Q: What is the target, and where does the binder sit on it?

The target sequence is: MDPAVQVGEALKCQLAEEVLCLAGELRLRVTGTSMLPSVWPGDILHIRRQDAAESLPGDIVLVRRQGRLCAHRVVKKISKEGQPYWITRGDSLPDDDPPVSGQELLGRVTCILRGRSRPIWIDASQGPSWWARMVGPVLRHSEWPQSLLLRLHALRQRLAEES

The starting design, a 63-residue minibinder, is: SPEEEARENLRALQRALARYGIELPEPYLDGRLRVRSSALPGGRRRFRLRLDDREREVIVPAD

Co-folded model of the target and the binder:
């Protein structure tokens, strides 16, 4: 890991936490691919601070993990020595994330802002759409969706530059 | 004027946060959020944010 990149990520995490603490809400631009196809690079996540106890399986939550911000889906809640922990996973990733504590769970994604489209509201009770469930295994076990995403990201950047 | 300074501080905060992909929700741009800024050694900048009766501080490095 490049030390300069690591410092930048830690600062981003600190800033996000301060904004959430002060305002109870935060908007965060997505740069990664771990939540495909539900969340795409360039999307803006609207995040609301909430008690970790209110987090339910199916929610997309913002987590602080080893000095980095990560927006992944809650898989389940577990208990270790009488203390609650949450298991999350990126929609496009094969494995569950390591458990996080309530202190590391910063907030819940309430909606996704994608371009000029209407906000996409997140409802944990419904989970991913049926087509996302069918596509998820392919995305998890294939590199071509990630390659496609990179090409789409590059195209979006070129279009932004031309406008 | 003090109002112009407050607006300039808010814009500076927004620019600083944008470098990290962070945006403030629009309701906080309607005058409820008060921002003061000051320079620190090494090109860093301190922002003191006040919302209602809560106050927080963030320090942002030079570009």
């Amino acid at each position: 890991m490049d030390p300069a990149v690591q410092v930048g990520e830690a600062l981003k995490c600190q800033l996000a936490e301060e904004v959430l603490c002060l305002a109870g809400e935060l908007r965060l631009r997505v740069t990664g691919t771990s939540m495909l196809p539900s969340v795409w690079p360039g999307d803006i996540l609207h995040i609301r601070r909430q008690d970790a106890a209110e987090s339910l399986p199916g929610d997309i939550v913002l987590v602080r993990r080893q000095g980095r911000l990560c927006a992944h889906r809650v898989v389940k809640k577990i208990s270790k020595e009488g203390q609650p922990y949450w298991i999350t996973r990126g929609d496009s990733l094969p494995d569950d994330d390591p458990p996080v504590s309530g202190q590391e769970l910063l907030g819940r994604v309430t909606c996704i802002l994608r371009g000029r489209s209407r906000p996409i509201w997140i409802d944990a009770s419904q989970g991913p759409s049926w087509w996302a469930r069918m596509v998820g295994p392919v995305l998890r076990h294939s590199e071509w969706p990630q390659s496609l995403l990179l090409r789409l990201h590059a195209l979006r950047q070129r279009l932004a530059e031309e406008s | 004027s003090p109002e112009e300074e407050a607006r300039e501080n808010l814009r500076a905060l927004q620019r600083a946060l944008a470098r990290y992909g962070i945006e403030l929700p629009e309701p906080y741009l309607d005058g409820r959020l008060r921002v003061r800024s000051s320079a620190l050694p090494g090109g860093r900048r301190r922002f003191r944010l006040r919302l209602d009766d809560r106050e927080r501080e963030v320090i942002v490095p030079a570009d």

A: The target is a bacterial protein containing a peptidase S24/S26A/S26B/S26C domain. Its site combines a helix, bearing Leu11, Leu15, Glu18, Val19, Leu22 and Ala23, with a strand running through Arg27 and Arg29. All structures and binding changes here are computational predictions, not observations. Each variant edits the template, meaning the best design so far, and residues belong to the binder unless assigned to the target.

Q: What happens with Arg45→Val and Glu57→Val?

A: The variant ranks higher than the start and becomes the template. Neither strand valine keeps a target contact, so the interface offers no clear explanation. Valine generally suits strands, and Glu57 grazes the like-charged target Glu18, so a steadier fold or less repulsion may contribute.

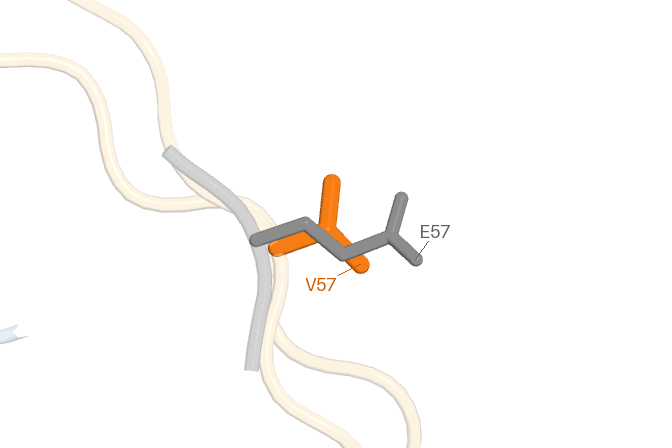
Glu57→Val has no target residue near enough to draw; close-ups show old side chains in gray, new ones in orange and target residues in blue. Throughout, dashed lines are the polar contacts of just the one model drawn; the description keeps to bonds found in a majority of the models.

Q: And Tyr20→Phe with Ile22→Ser?

A: This brings a large predicted loss. In the template, Tyr20 lies against target Leu11, Lys12 and Leu15, and loop residue Ile22 covers target Leu15 and Ala16. The variant cannot be placed reliably. A small, polar serine probably suits that greasy patch poorly, though the edits are not separated.

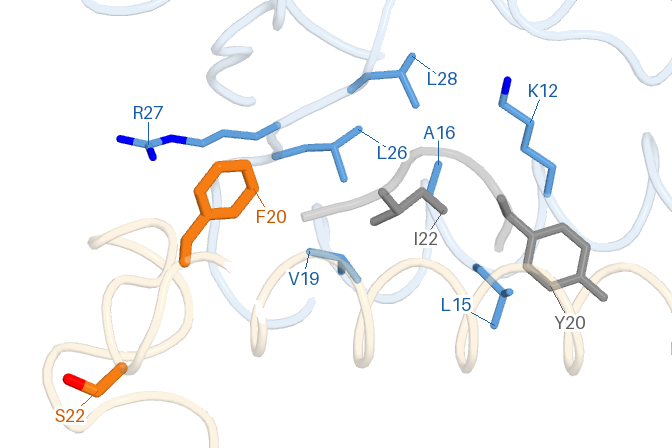
Ile22→Ser and Tyr20→Phe are overlaid on the template's pose, near target Lys12, Leu15 and Ala16.

Q: What about Leu17→Met and Leu33→Asn?

A: The pair scores far below the template. Met17, in the first helix, retains target Leu15 and adds target Val19. Asn33 gives up leucine's faint touch on target Leu22, and Tyr28 loses its hydrogen bond to the target Ala23 backbone. A polar residue at 33 may unsettle that loop.

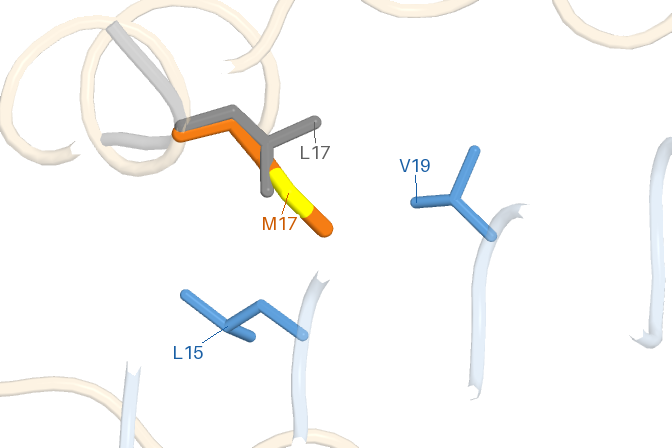
Leu17→Met is shown with target Leu15 and Val19.

Q: How do Glu26→Pro and Tyr28→Phe fare?

A: They rank about level with the template, which stays. In the second helix, Pro26 rests on target Arg27, which glutamate only skims. Phe28 still meets target Ala23 but cannot hydrogen-bond to it, suggesting that this bond is dispensable or that the proline compensates.

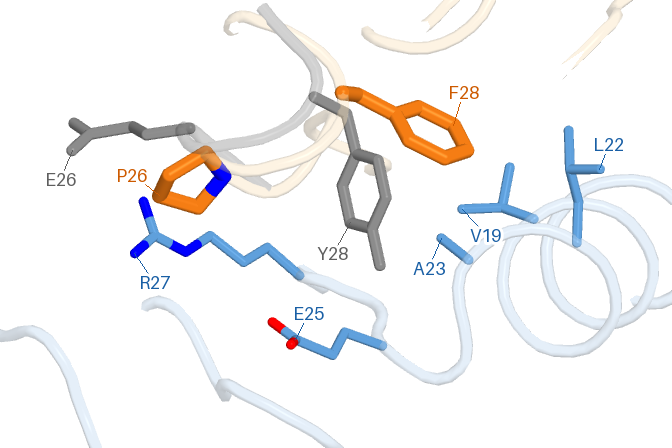
Tyr28→Phe and Glu26→Pro appear with target Ala23, Glu25 and Arg27.

Q: What does Leu49→Met do alone?

A: It yields a predicted gain and is carried forward. Both side chains reach from the second strand to target Leu22. With the partner unchanged, the longer, more flexible methionine may simply fit around it better.

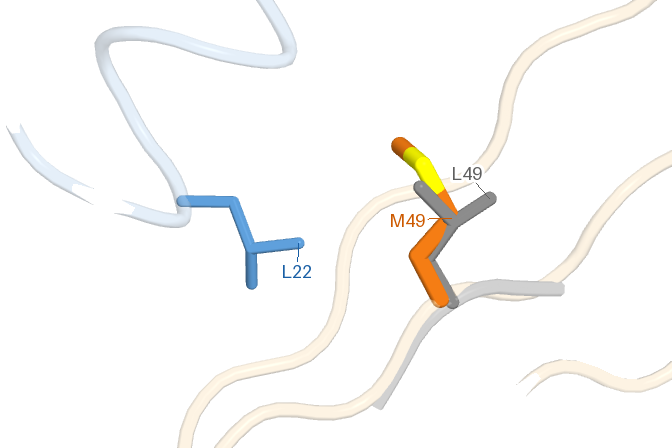
Leu49→Met is shown beside target Leu22.

Q: And Glu8→Ala with Leu29→Gln?

A: The prediction is essentially unchanged, and neither is kept. Both helical positions lack a lasting target contact before and after.

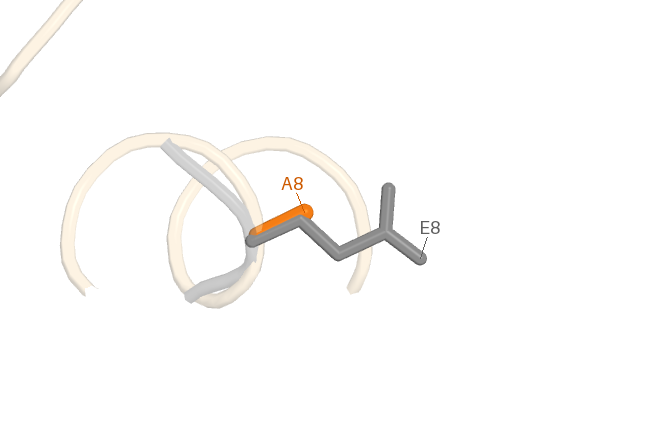
Glu8→Ala is shown with no target residue in drawing range.

Q: What comes of Leu17→Val and Glu23→Asp?

A: The variant underperforms in silico. Val17 still meets target Leu15. Asp23 keeps the loop's backbone hydrogen bond to target Arg27 and leans on that residue, but lacks glutamate's salt bridge to target Arg29, perhaps because it is shorter. Pro25 also slips off target Glu25.

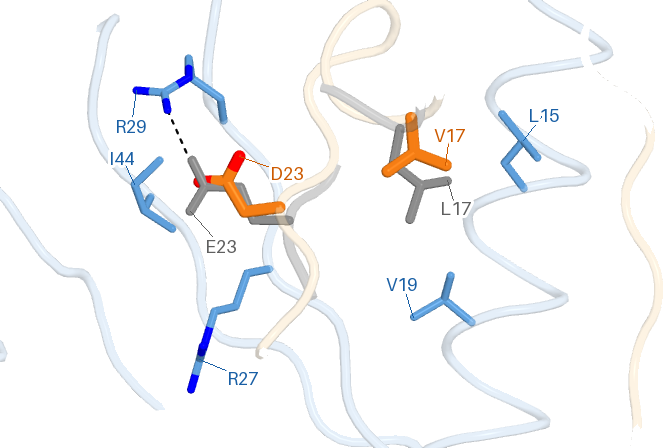
Glu23→Asp and Leu17→Val appear with target Leu15, Arg27 and Arg29.

Q: What about Leu17→Glu with Val58→Ile?

A: It ranks far lower, with no dependable pose. The template's Leu17 and Val58 both touch target Leu15, and Val58, on the third strand, also meets target Glu18. A charge against that leucine could be costly, as could isoleucine's extra bulk.

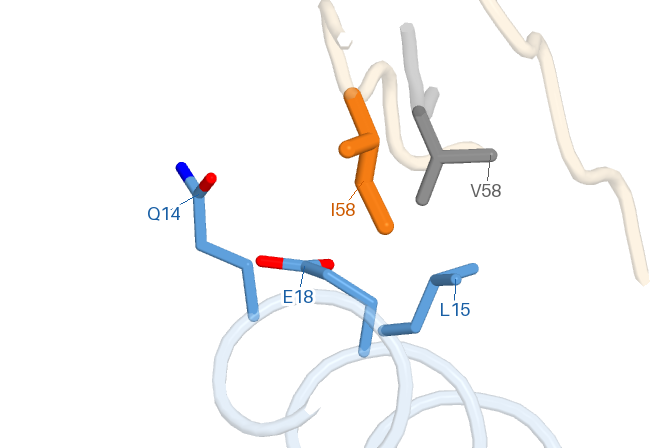
Val58→Ile is shown with target Gln14, Leu15 and Glu18.

Q: And Ile22→Val with Leu33→Lys?

A: This comes out far behind in the prediction, and its placement is uncertain. Valine may cover target Leu15 and Ala16 less fully than isoleucine, while lysine puts a charge where leucine brushes target Leu22. Either could be responsible.

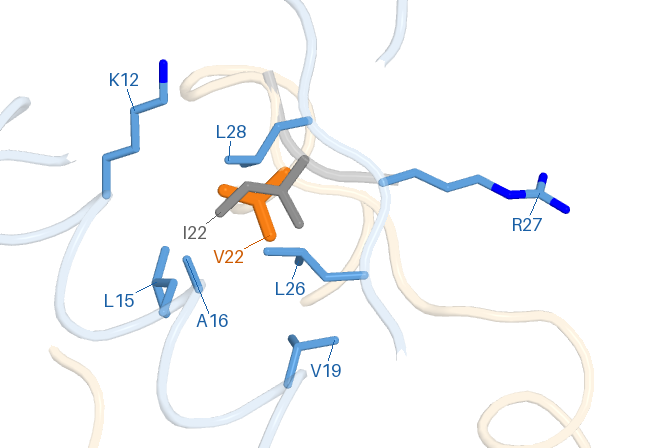
Ile22→Val appears among target Leu15, Ala16, Val19 and Leu26.

Q: What does Ala12→Gln do?

A: It scores on a par with the template and is not adopted. Neither side chain at this first-helix position engages the target.

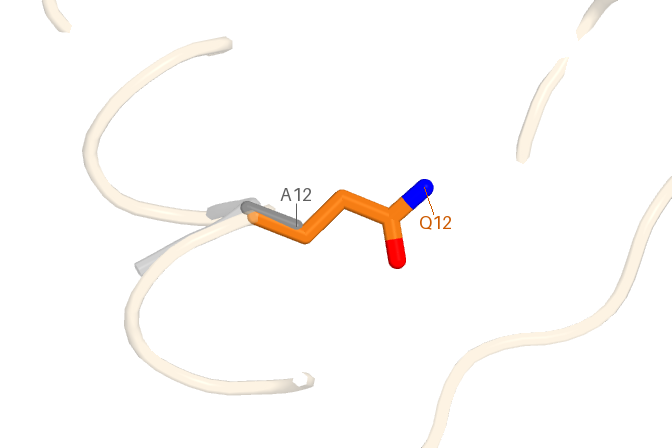
Ala12→Gln is shown with no target residue close enough to draw.

Q: How about Leu17→Ile and Arg56→Leu?

A: The predicted loss is large. Ile17 preserves the contact with target Leu15. On the third strand, Arg56 forms a salt bridge with target Glu18 and lies along target Cys21 and Leu22. Leu56 touches target Glu18 and Leu22 but cannot pair with the charge, and Val58 loses target Glu18 too. The missing salt bridge is a plausible cause, though not an isolated one.

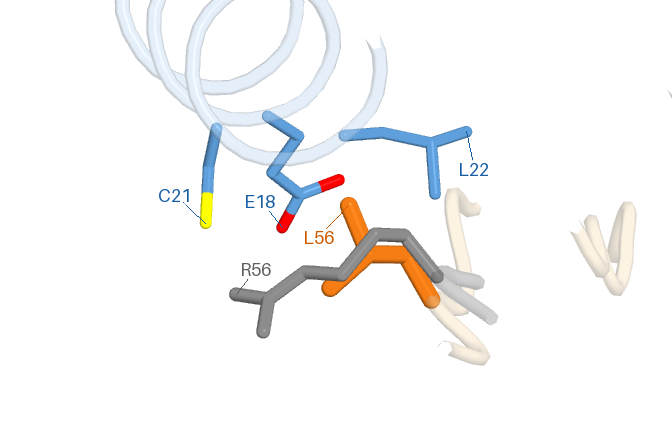
Arg56→Leu is shown with target Glu18, Cys21 and Leu22.

Q: And Tyr20→Trp with Leu24→Asp?

A: The variant scores far below the template and has no reliable pose. Tryptophan may crowd the stretch of target helix where tyrosine sits, and aspartate replaces the loop's hydrophobic contact on target Val19 with a charge.

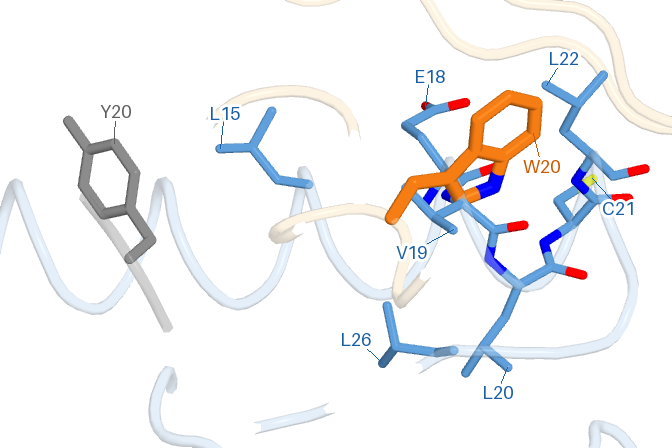
Tyr20→Trp is overlaid on the template's pose, with target Leu15, Glu18, Val19 and Leu22 drawn.

Q: What happens with Tyr20→Phe and Met49→Leu?

A: They rank lower. Phe20 keeps tyrosine's partners and adds target Gly8, while Leu49 still meets target Leu22. Undoing the earlier methionine gain could explain the drop, so phenylalanine is not necessarily harmful.

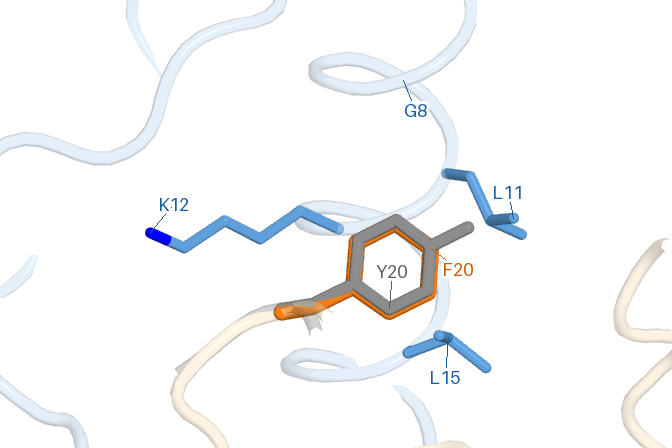
Tyr20→Phe appears with target Gly8, Leu11, Lys12 and Leu15.

Q: What about Glu23→Arg and Leu51→His?

A: The pair comes out behind in the prediction. Arg23 keeps the backbone bond to target Arg27 and rests against target Arg27 and Ile44, but forfeits the salt bridge to target Arg29. On the second strand, His51 stays on target Leu22 and hydrogen-bonds to its backbone, yet loses target Ala23. Arg54 gains a bond to the target Cys21 backbone. Placing a positive charge near two target arginines may outweigh those additions.

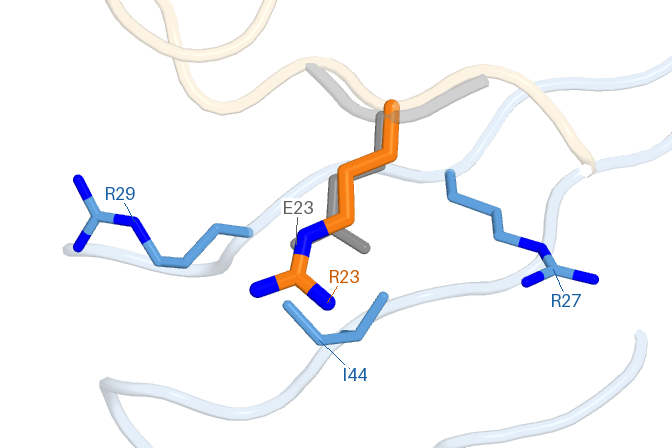
Glu23→Arg is shown with target Arg27, Arg29 and Ile44.

Q: And Glu26→Lys with Glu55→Gln?

A: The ranking is about even, so the template stands. Position 26 has no persistent contact with either charge, and position 55 only skims target Leu22 in both forms.

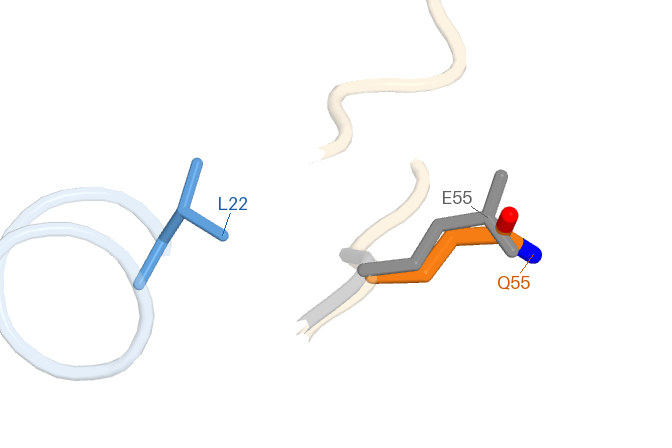
Glu55→Gln appears near target Leu22.

Q: How do Tyr28→Phe and Leu33→Ile fare?

A: They outperform the template in silico, and both are carried forward. Tyr28 has no steady contact in the outgoing template, whereas Phe28 sits on target Ala23. Ile33 turns a glancing touch on target Leu22 into packing against target Leu22 and Ala23. Glu23 adds packing on target Arg27 and Ile44, Pro25 takes over target Val19 from Leu24, and Arg56 leaves target Cys21. Better coverage of the target helix's end may explain the gain, but neither edit is tested alone.

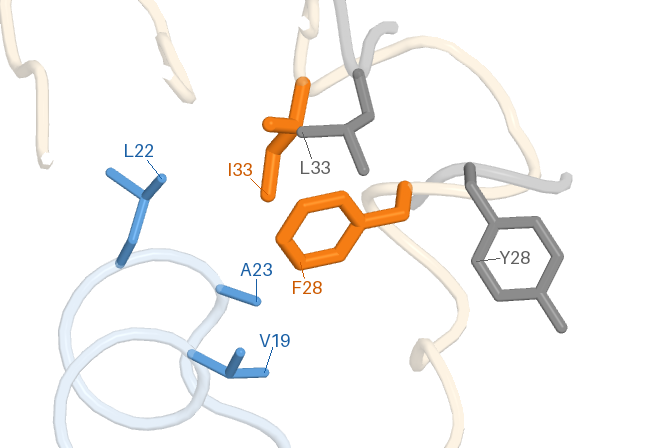
Tyr28→Phe and Leu33→Ile are shown with target Val19, Leu22 and Ala23.

Q: What about Glu23→Gln with Leu24→Met?

A: It scores about the same and is not kept. Gln23 retains the backbone bond and packing without the salt bridge, and Met24, like leucine, only grazes target Arg27. Leu17 gains target Val19 and Tyr20 gains target Gly8, while Pro25 loses target Leu26. The salt bridge therefore seems replaceable, at least in this pairing.

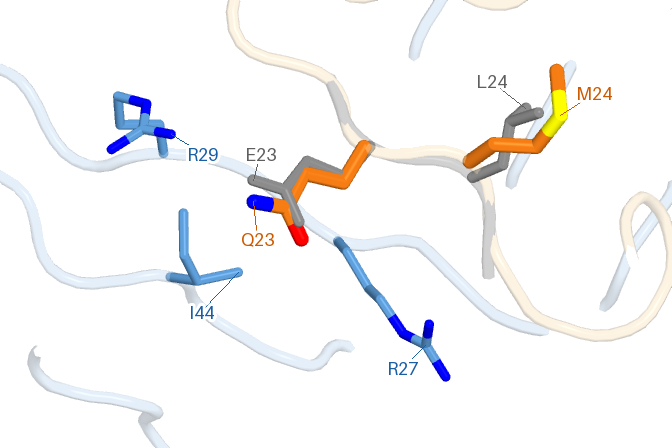
Glu23→Gln and Leu24→Met appear with target Arg27, Arg29 and Ile44.

Q: And Leu17→Tyr with Ile33→Ser?

A: The result is a predicted loss. Tyr17 keeps target Leu15, hydrogen-bonds to its backbone and reaches target Val19, but Ser33 abandons target Leu22 and Ala23. Phe28 and Leu51 pick up contacts there, while Glu23, Pro25 and Pro61 shed packing elsewhere and Arg54 nears the like-charged target Arg49. Losing hydrophobic bulk at 33 is a reasonable suspect, as with asparagine and lysine.

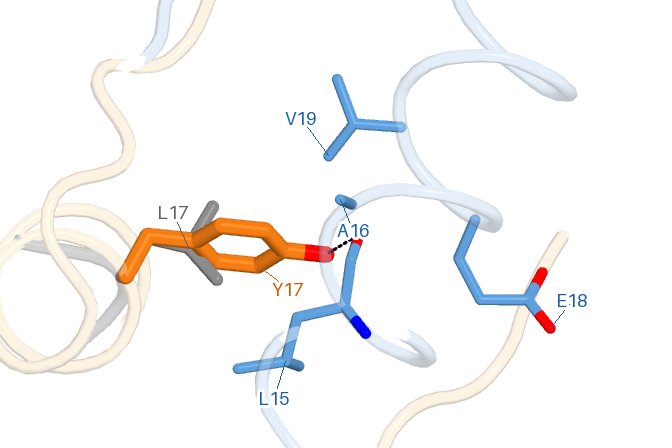
Leu17→Tyr is shown with target Leu15, Ala16, Glu18 and Val19.

Q: Which design is best overall?

A: The one carrying Tyr28→Phe, Leu33→Ile, Arg45→Val, Leu49→Met and Glu57→Val. It ranks far higher than the start, and its interface is confidently predicted.

Its sequence is: SPEEEARENLRALQRALARYGIELPEPFLDGRIRVRSSALPGGRVRFRMRLDDRERVVIVPAD

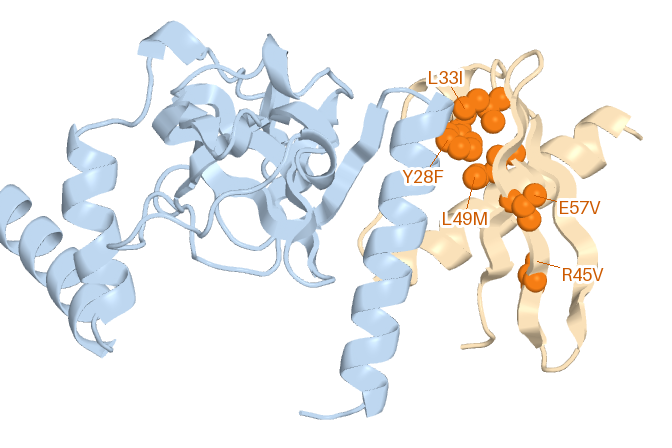
The final complex shows the target in pale blue and the binder in pale orange, with side chains that differ from the start as orange spheres.

Q: What does this target want from a binder?

A: The predictions favor hydrophobic cover along the target helix. Leu17, Tyr20, Ile22 and Val58 surround target Leu15, and Pro61 meets target Leu11. Phe28, Ile33, Met49 and Leu51 cover target Leu22 and Ala23, with methionine at 49 the only gain traced to a single edit.

Polar contacts frame that patch. Gly21 and Glu23 pair backbone to backbone with target Arg29 and Arg27, and Arg54 bonds to the target Cys21 backbone. The favored designs keep arginine at 56 for target Glu18, and glutamate at 23, where glutamine also appears tolerated. Glu26 forms a salt bridge with target Arg27 in the final design, although that position seems permissive.

The predictions argue against polar side chains at 33, smaller ones at 22, acids at 17 or 24, tryptophan at 20, leucine at 56, and aspartate or arginine at 23. Each warning comes from paired edits, so each remains an inference. Extra hydrogen bonds do not guarantee a predicted gain: the variants with His51 and Tyr17 both add them and still rank lower.